Substitutions in a minibinder against a bacterial 2Fe-2S iron-sulfur cluster binding domain-containing protein

The target is the 2Fe-2S iron-sulfur cluster binding domain-containing protein, from Bacteria: MKSVLHLNGRTVEVEAPAGRTLLEYLREQELYSVKHGCDHGECGACAVLVDDRPHNACQLLLPLLTNRRVETLEHLDASGELTPLRDAFLDHGAAQCGFCTPGMLIVAVALRRQGGSLDEARVREALTGTLCRCTGYVKPVQAILAAEEPE

The starting binder, a 68-residue minibinder: GPPSLGPTKESYKLLYEDPEKFLEIYKGFFPDFDPDLNPPDIIEKKLKEYRKLFEKVRKEEDFKKYLQ

Predicted starting complex, target first:
């Protein structure tokens, strides 16, 4: 089946089986920020932005994504959008083993794009789809909130 | 409640059992179906496009194999 994606600022045409996941495709394109995790939509390690919202790439089929805008951390970092979040994660020690960090950064970018006031409850609710054994969610929540604040 | 990160493999089985229920679930994950962001005629046009897409996908043997 043919699909058209707007991937990381470029329109790409993909021909793939109807059962091909976005995760399989993104990793084939060497977009390794998208982690292979549980494959059940439970861990959030494969999270990417689809039309400004976080999605588990392992649960998305390419034919159902036609004409959608997909963004990975590679693009968000290259554009500079990730910089305040990545810096805040480092400053707060929020990046431990690095396996869950990419999914949390995707969620954090989605929160920043939504706008509005940001508080601990809103950040914690947004992170519920991201399993992390390393941090306990204290430091990532603090980092996301700090990235909003002016110096 | 907690935000959902999109559809799951379990929900795709609805393409065979209840395609309209699948469409209701699917449209909740994407902004192009949000009535706060789009006028009704645009949403209805998108729904018609997605119904055609879902019928095409559910006929593919590779999709059936993915669900097995």
């Amino acid at each position: 089946m043919k699909s058209v994606l707007h991937l990381n600022g470029r329109t790409v045409e993909v021909e793939a089986p109807a059962g091909r996941t976005l995760l399989e495709y993104l990793r084939e394109q060497e977009l390794y920020s998208v982690k292979h995790g549980c494959d059940h939509g439970e861990c959030g390690a494969c999270a990417v932005l689809v039309d400004d919202r976080p999605h588990n790439a392992c649960q998305l089929l390419l034919p159902l994504l036609t004409n959608r805008r997909v963004e990975t951390l590679e693009h968000l970092d290259a554009s500079g959008e990730l910089t305040p979040l990545r810096d805040a994660f480092l400053d707060h020690g929020a990046a431990q083993c690095g396996f869950c960090t990419p999914g949390m950064l995707i969620v954090a970018v989605a929160l920043r794009r939504q706008g509005g006031s940001l508080d601990e409850a809103r950040v914690r609710e947004a992170l519920t789809g991201t399993l992390c054994r390393c941090t306990g969610y204290v430091k990532p929540v603090q980092a996301i909130l700090a990235a909003e604040e002016p110096e | 409640g907690p935000p959902s990160l999109g559809p799951t493999k379990e929900s795709y089985k609805l393409l065979y059992e209840d395609p309209e229920k699948f469409l209701e679930i699917y449209k909740g994950f994407f902004p192009d179906f949000d009535p706060d962001l789009n006028p009704p005629d645009i949403i209805e046009k998108k729904l018609k496009e997605y119904r055609k897409l879902f019928e095409k996908v559910r006929k593919e043997e590779d999709f059936k194999k993915y669900l097995q």

Every structure and every binding outcome described here is computed; none has been measured in a laboratory.

1. The first candidate carries D32G/F33L/V57T, and it comes out far behind the starting design in the prediction. In the start, the binder's loop residue Asp32 forms a salt bridge with the target's Arg68, though it also sits near the like-charged Asp51. Phe33, in the same loop, grazes Arg68, and Val57, on helix 3, rests against Met1 and Leu64. The model finds no reliable placement for the candidate, so there are no new contacts to read. One plausible factor is that Thr57 is more polar than valine, a poorer match for two greasy neighbours. The starting design stays the best design so far.

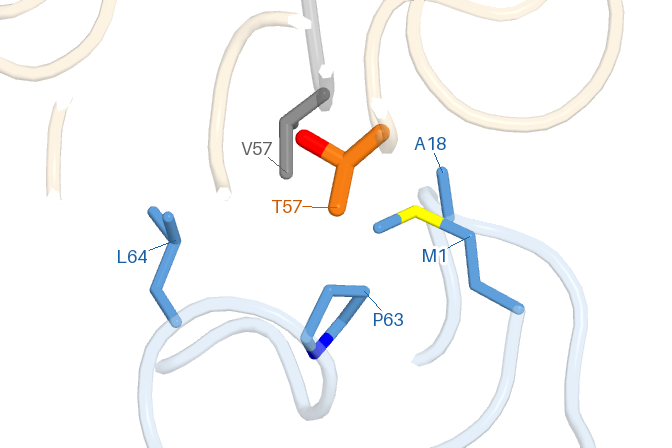
Close-up of V57T laid onto the earlier design's pose, with the old side chain gray, the new one orange, and target residues Met1, Ala18, Pro63 and Leu64 blue. Only one of the repeated predictions is pictured each time, with dashes for its possible hydrogen bonds; some don't hold up in repeat predictions, and the text doesn't count them.

2. Next comes S4G/F33L/V57F. This candidate comes out far ahead in the prediction, and all three substitutions are carried forward. Phe57 now reaches Met1, Ala18, Leu61, Pro63 and Leu64 on the target, where valine met only Met1 and Leu64. The binder also shifts: Tyr12 gains a hydrogen bond to the backbone of Leu61, while Phe30 gives up His55 and Arg68. Positions 4 and 33 end with no steady contact. The larger, aromatic Phe57 probably helps by covering more of the greasy surface, but the three changes arrive together and none is isolated.

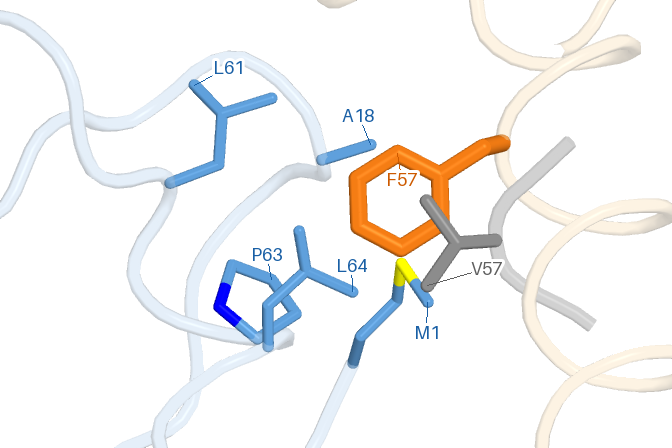
Close-up of V57F, with target residues Met1, Ala18, Leu61, Pro63 and Leu64.

3. The substitutions here are F57L/D62I/Y66R, and the candidate falls far behind the best design so far in the prediction. Before the change, Phe57 covers its five-residue patch, Asp62 on helix 4 lies against Pro17, and Tyr66, further along that helix, lies against Gly19 and Leu61. The candidate gets no trustworthy pose. Arg66 puts a charge where an aromatic ring met Leu61, which may be part of the trouble, but the shares of the three changes can't be separated.

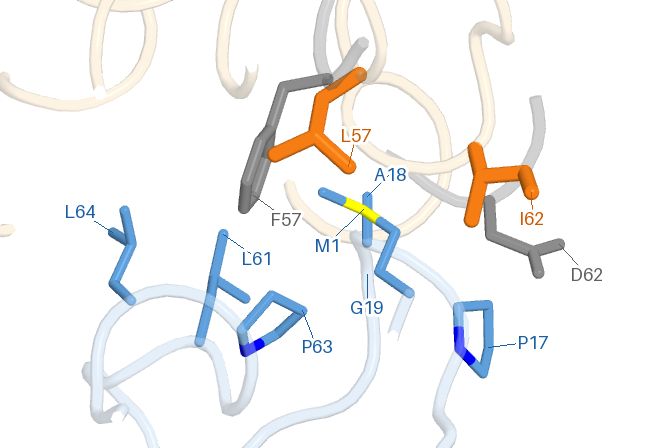
Close-up of F57L and D62I laid onto the earlier design's pose, with target residues Met1, Pro17, Ala18, Gly19, Leu61, Pro63 and Leu64.

4. With F29Y/F57V/E60D/D62S, the prediction again puts the candidate far behind. This time the pose can be read. Tyr29, on helix 2, keeps Leu60 and Arg68 but loses His55 and Leu65. Val57 keeps only Met1 and Ala18, and Asp60, in the loop before helix 4, loses Met1. Ser62 trades Pro17 for hydrogen bonds to the backbone of Ala18 and Gly19. Those new bonds evidently don't make up for the rest, and the smaller Val57 is a likely contributor.

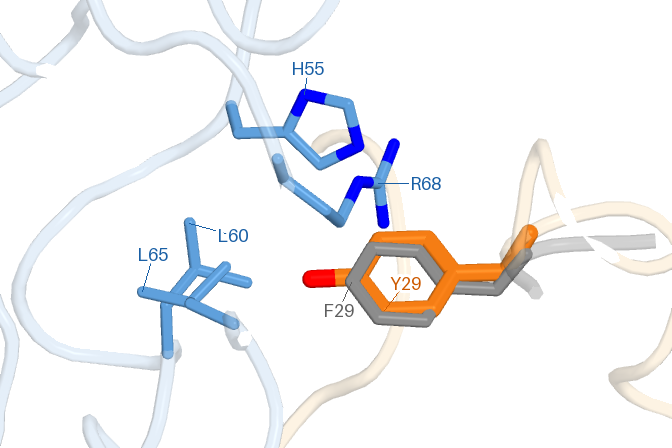
Close-up of F29Y, with target residues His55, Leu60, Leu65 and Arg68.

5. L5F/F54M/F63Y/Y66F is a set of mostly modest swaps, yet it comes out far behind in the prediction. Leu5, in the first loop, has no steady contact in the best design so far, and Phe54, on helix 3, only grazes Leu64. Phe63 and Tyr66, both on helix 4, rest against Leu61, and Tyr66 also meets Gly19. No dependable pose emerges, and the earlier contacts don't explain so large a drop.

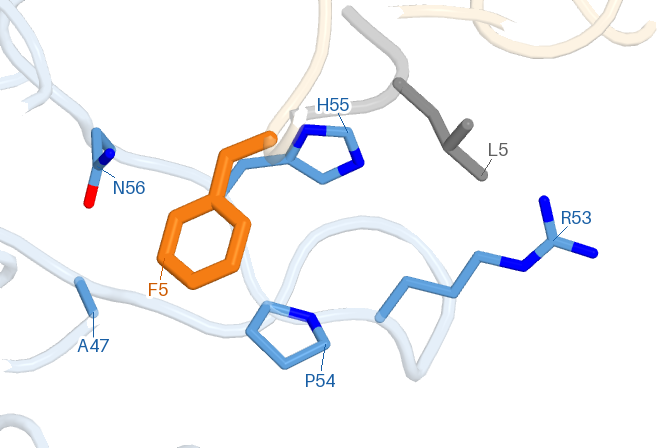
Close-up of L5F laid onto the earlier design's pose, with target residues Ala47, Arg53, Pro54, His55 and Asn56.

6. The candidate with L5N/P7E/F30W/K56M is also far behind in the prediction. Met56, on helix 3, meets the target's Met1 more firmly than lysine did, and Trp30 still only grazes Leu64 and Arg68. Glu7, however, loses proline's light touch on Gln59 and Leu60. The pose moves: Thr8 gains a hydrogen bond to Gln59, while Lys9 loses its backbone hydrogen bond to that residue and Pro31 leaves Arg68. The charged Glu7 is probably a poor partner for Leu60.

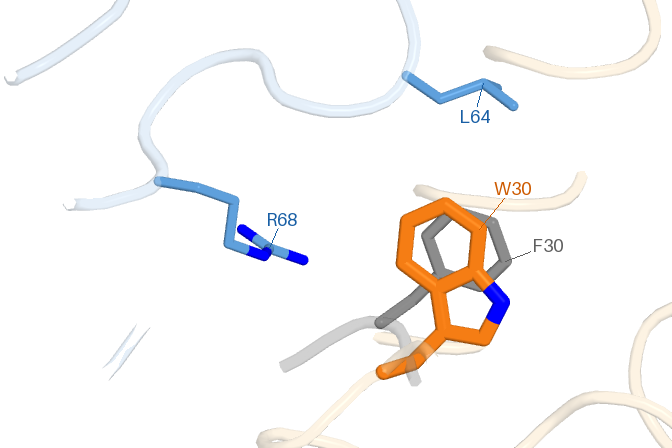
Close-up of F30W, with target residues Leu64 and Arg68.

7. Y12F/E60S/Y66L comes out far behind in the prediction. Tyr12, on helix 1, does two jobs in the best design so far: its side chain hydrogen-bonds to the backbone of Gln59 and Leu61, and it rests against Leu61 and Leu64. Glu60 lies against Met1 and Ala18. The candidate has no pose worth reading. Phe12 keeps the ring but has no hydroxyl, so it can't make those hydrogen bonds, a likely part of the loss.

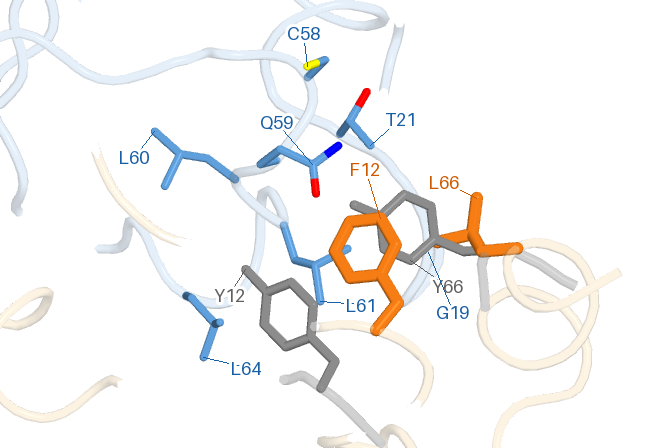
Close-up of Y12F and Y66L, with target residues Gly19, Thr21, Cys58, Gln59, Leu60, Leu61 and Leu64.

8. For F54P/D62N/F63L, the outcome is once more far behind in the prediction. Phe54 has only a light touch on Leu64, Asp62 meets Pro17, and Phe63 meets Leu61. The model can't place the candidate with confidence. Proline tends to disrupt helices, so Pro54 may damage helix 3 itself rather than any one contact.

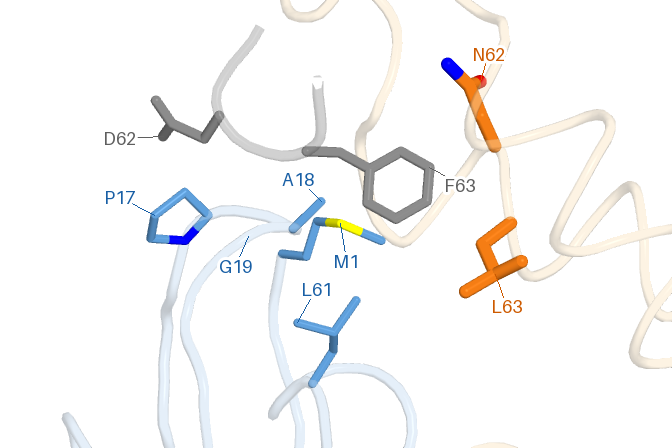
Close-up of F63L and D62N laid onto the earlier design's pose, with target residues Met1, Pro17, Ala18, Gly19 and Leu61.

9. T8A/Y12T/P31Y trails the best design so far by a wide margin in the prediction, far behind again. Thr8 merely brushes Gln59, and Pro31 rests against Arg68. Thr12 retains a hydroxyl but lacks tyrosine's ring, which probably weakens the hold on Leu61 and Leu64. The pose is unreliable, so this remains an inference.

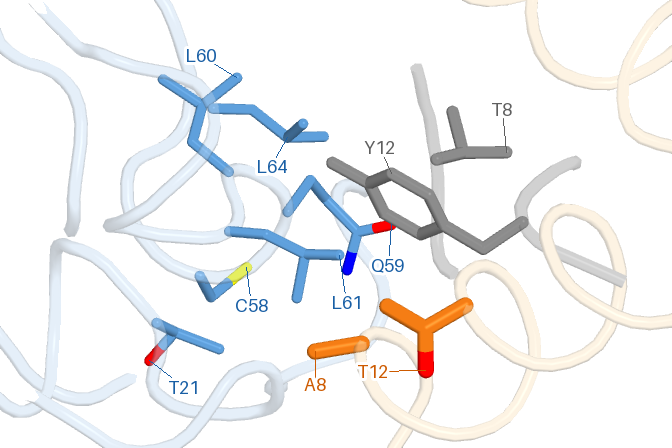
Close-up of Y12T and T8A, with target residues Thr21, Cys58, Gln59, Leu60, Leu61 and Leu64.

10. L5I/K9R/F29N/L53A lands far behind in the prediction. Phe29 rests against His55, Leu60, Leu65 and Arg68, with a backbone hydrogen bond to Arg68. Lys9, on helix 1, makes a backbone hydrogen bond to Gln59, and Leu53, on helix 3, lightly touches Met1, Pro63 and Leu64. No confident placement follows. Asn29 is polar and has no ring, so it likely suits the leucines poorly.

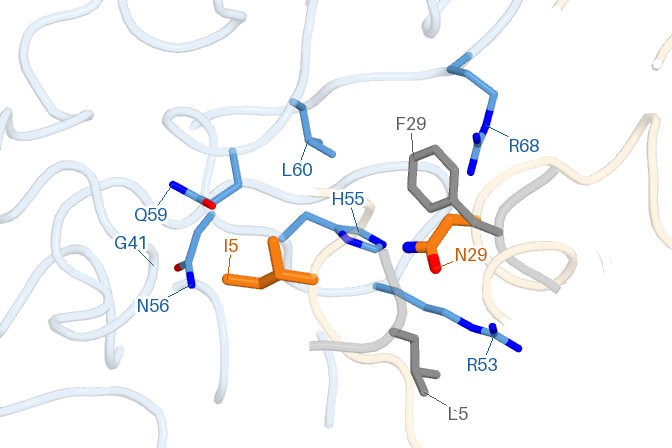
Close-up of F29N and L5I laid onto the earlier design's pose, with target residues Gly41, Arg53, His55, Asn56, Gln59, Leu60 and Arg68.

11. The next candidate, F29Y/K56E/F57L/E60S, is far behind in the prediction, this time with a readable pose. Tyr29 retains only a backbone hydrogen bond, now to His55. Leu57 holds Met1, Pro63 and Leu64 but loses Ala18 and Leu61. Ser60 just grazes Ala18, Glu56 still grazes Met1, and Tyr12 loses its bond to the backbone of Leu61. Leucine is greasy too, so the smaller reach of its side chain may matter at position 57.

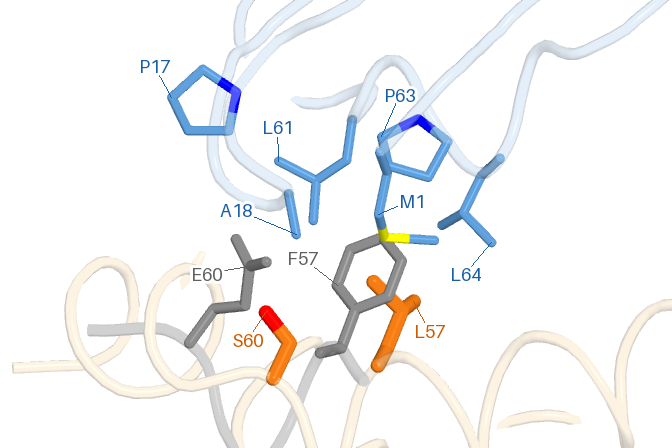
Close-up of F57L and E60S, with target residues Met1, Pro17, Ala18, Leu61, Pro63 and Leu64.

12. T8I/E60R/D62S/F63W comes out far behind in the prediction. The residues replaced touch Gln59 lightly (Thr8), Met1 and Ala18 (Glu60), Pro17 (Asp62) and Leu61 (Phe63). The candidate has no settled pose. Trp63 is bulkier than phenylalanine and may fit badly, but nothing here singles it out.

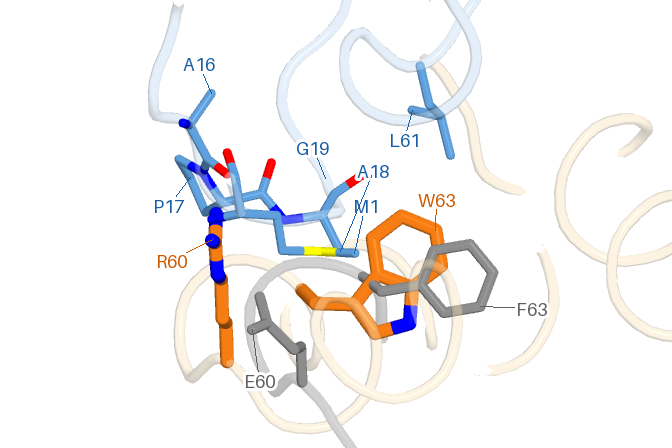
Close-up of F63W and E60R laid onto the earlier design's pose, with target residues Met1, Ala16, Pro17, Ala18, Gly19 and Leu61.

13. G6Q/D36E/I43V/K45E comes out ahead in the prediction, a plain gain rather than a huge one, and all four substitutions are carried forward. Gly6, in the first loop, only brushed His55. Gln6 hydrogen-bonds to His55 and to the backbone of Asn56, and lies against His55, Asn56 and Leu60. Positions 36, 43 and 45 have no steady target contact before or after. A polar side chain that can hydrogen-bond is the likeliest source of the gain, though no candidate tests it alone.

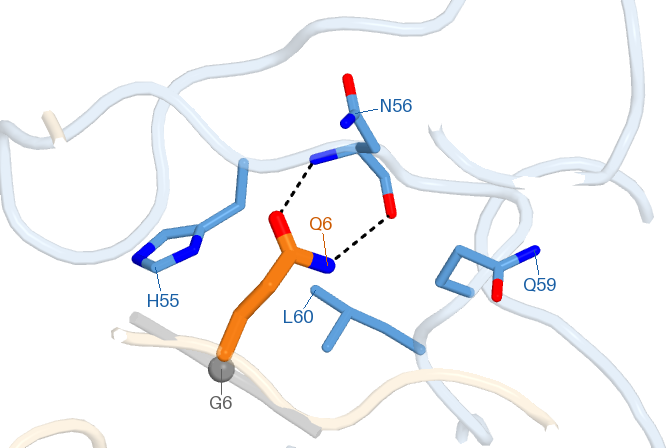
Close-up of G6Q, with target residues His55, Asn56, Gln59 and Leu60.

14. Y12W/F54Y/K56E/F57E is tried on that new best, and it comes out far behind in the prediction. The pose can't be trusted. Trp12 lacks tyrosine's hydroxyl, and Lys56 had been resting against Met1. The most obvious mismatch is probably Glu57, a charge set among Met1, Ala18, Leu61, Pro63 and Leu64.

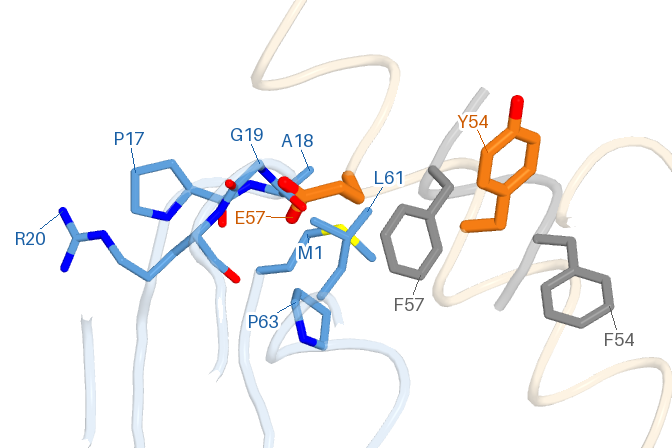
Close-up of F57E and F54Y laid onto the earlier design's pose, with target residues Met1, Pro17, Ala18, Gly19, Arg20, Leu61 and Pro63.

15. In T8Q/F29I/Y66W, the candidate is far behind in the prediction. Trp66 keeps both Gly19 and Leu61, and Gln8 only grazes His40, Gly41 and Gln59. Ile29 holds His55 but loses Leu60, Leu64, Leu65 and the backbone hydrogen bond to Arg68. Gln6, though unchanged, loses His55. The missing aromatic ring at position 29 is a reasonable suspect.

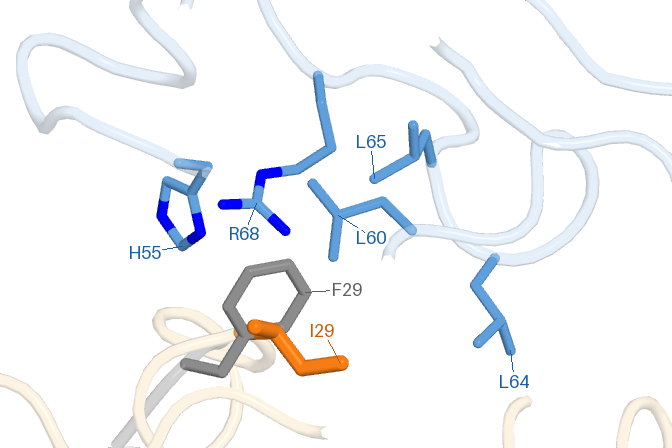
Close-up of F29I, with target residues His55, Leu60, Leu64, Leu65 and Arg68.

16. Y12P/D62S/Y66Q comes out far behind in the prediction, without a reliable pose. Pro12 has neither the ring nor the hydroxyl that tyrosine uses against Gln59, Leu61 and Leu64, and it may also disturb helix 1. Ser62 and Gln66 replace residues that met Pro17, Gly19 and Leu61, so the blame can't be assigned.

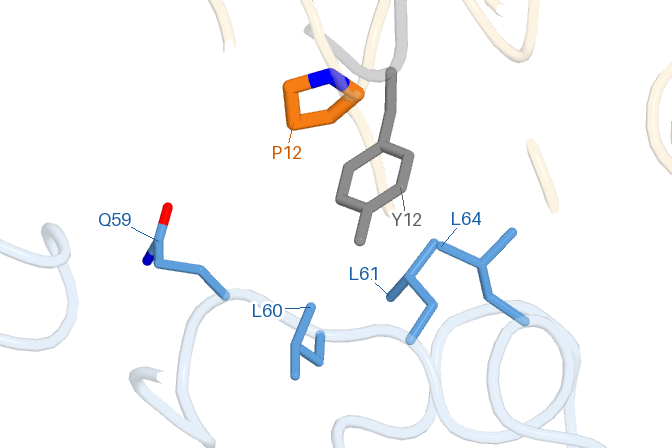
Close-up of Y12P laid onto the earlier design's pose, with target residues Gln59, Leu60, Leu61 and Leu64.

17. L5A/P7V/P31V comes out behind in the prediction, plainly but not drastically. Ala5 loses a faint touch on His55. Val7 swaps Leu64 for light touches on Gln59 and Leu60, and Val31 loses Arg68. Gln6 drops its hydrogen bonds to His55 and the backbone of Asn56, although it isn't altered. Changing both its neighbours may disturb it, but Pro31 changes as well.

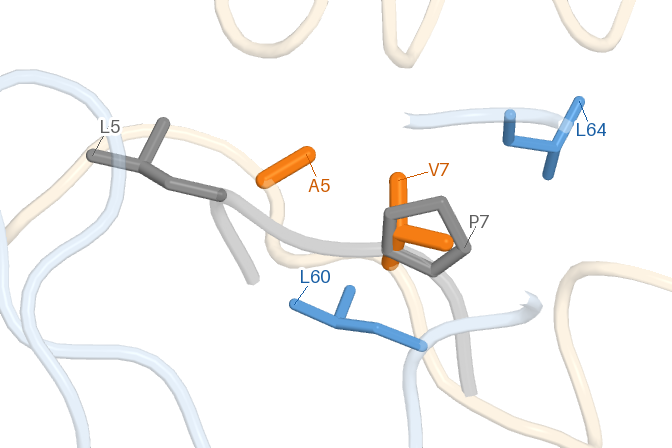
Close-up of P7V and L5A, with target residues Leu60 and Leu64.

The best design overall is the candidate with G6Q/D36E/I43V/K45E, built on S4G/F33L/V57F. In the prediction it comes out far ahead of the start: GPPGLQPTKESYKLLYEDPEKFLEIYKGFFPDLDPELNPPDIVEEKLKEYRKLFEKFRKEEDFKKYLQ

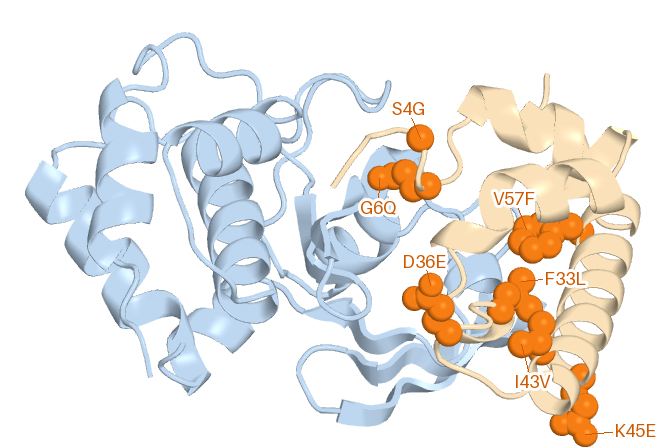
The whole final complex, with the target pale blue, the binder pale orange, and the side chains that differ from the start shown as orange spheres.

So what does this target want from a binder? The predictions favor a large aromatic side chain at position 57, against Met1, Ala18, Leu61, Pro63 and Leu64. Phenylalanine does best there; valine, leucine, threonine and glutamate all sit in candidates that fall behind. Position 12 appears to need both the ring and the hydroxyl of tyrosine, since phenylalanine, tryptophan, threonine and proline each lack one or both. Position 29 favors phenylalanine, beside His55 and the leucines, over tyrosine, isoleucine or asparagine. At position 6, a polar side chain that can hydrogen-bond to His55 and the backbone of Asn56 looks useful.

On helix 4, Asp62, Phe63 and Tyr66 are best left alone for now, as is Glu60 just before it. Every candidate that changes them falls far behind, but always with other substitutions, and Trp66 even keeps its contacts. The same doubt covers Pro7 and Pro31. What to avoid, on these predictions, is charge in the greasy patch, proline within the helices, and several changes at once to residues already touching the target.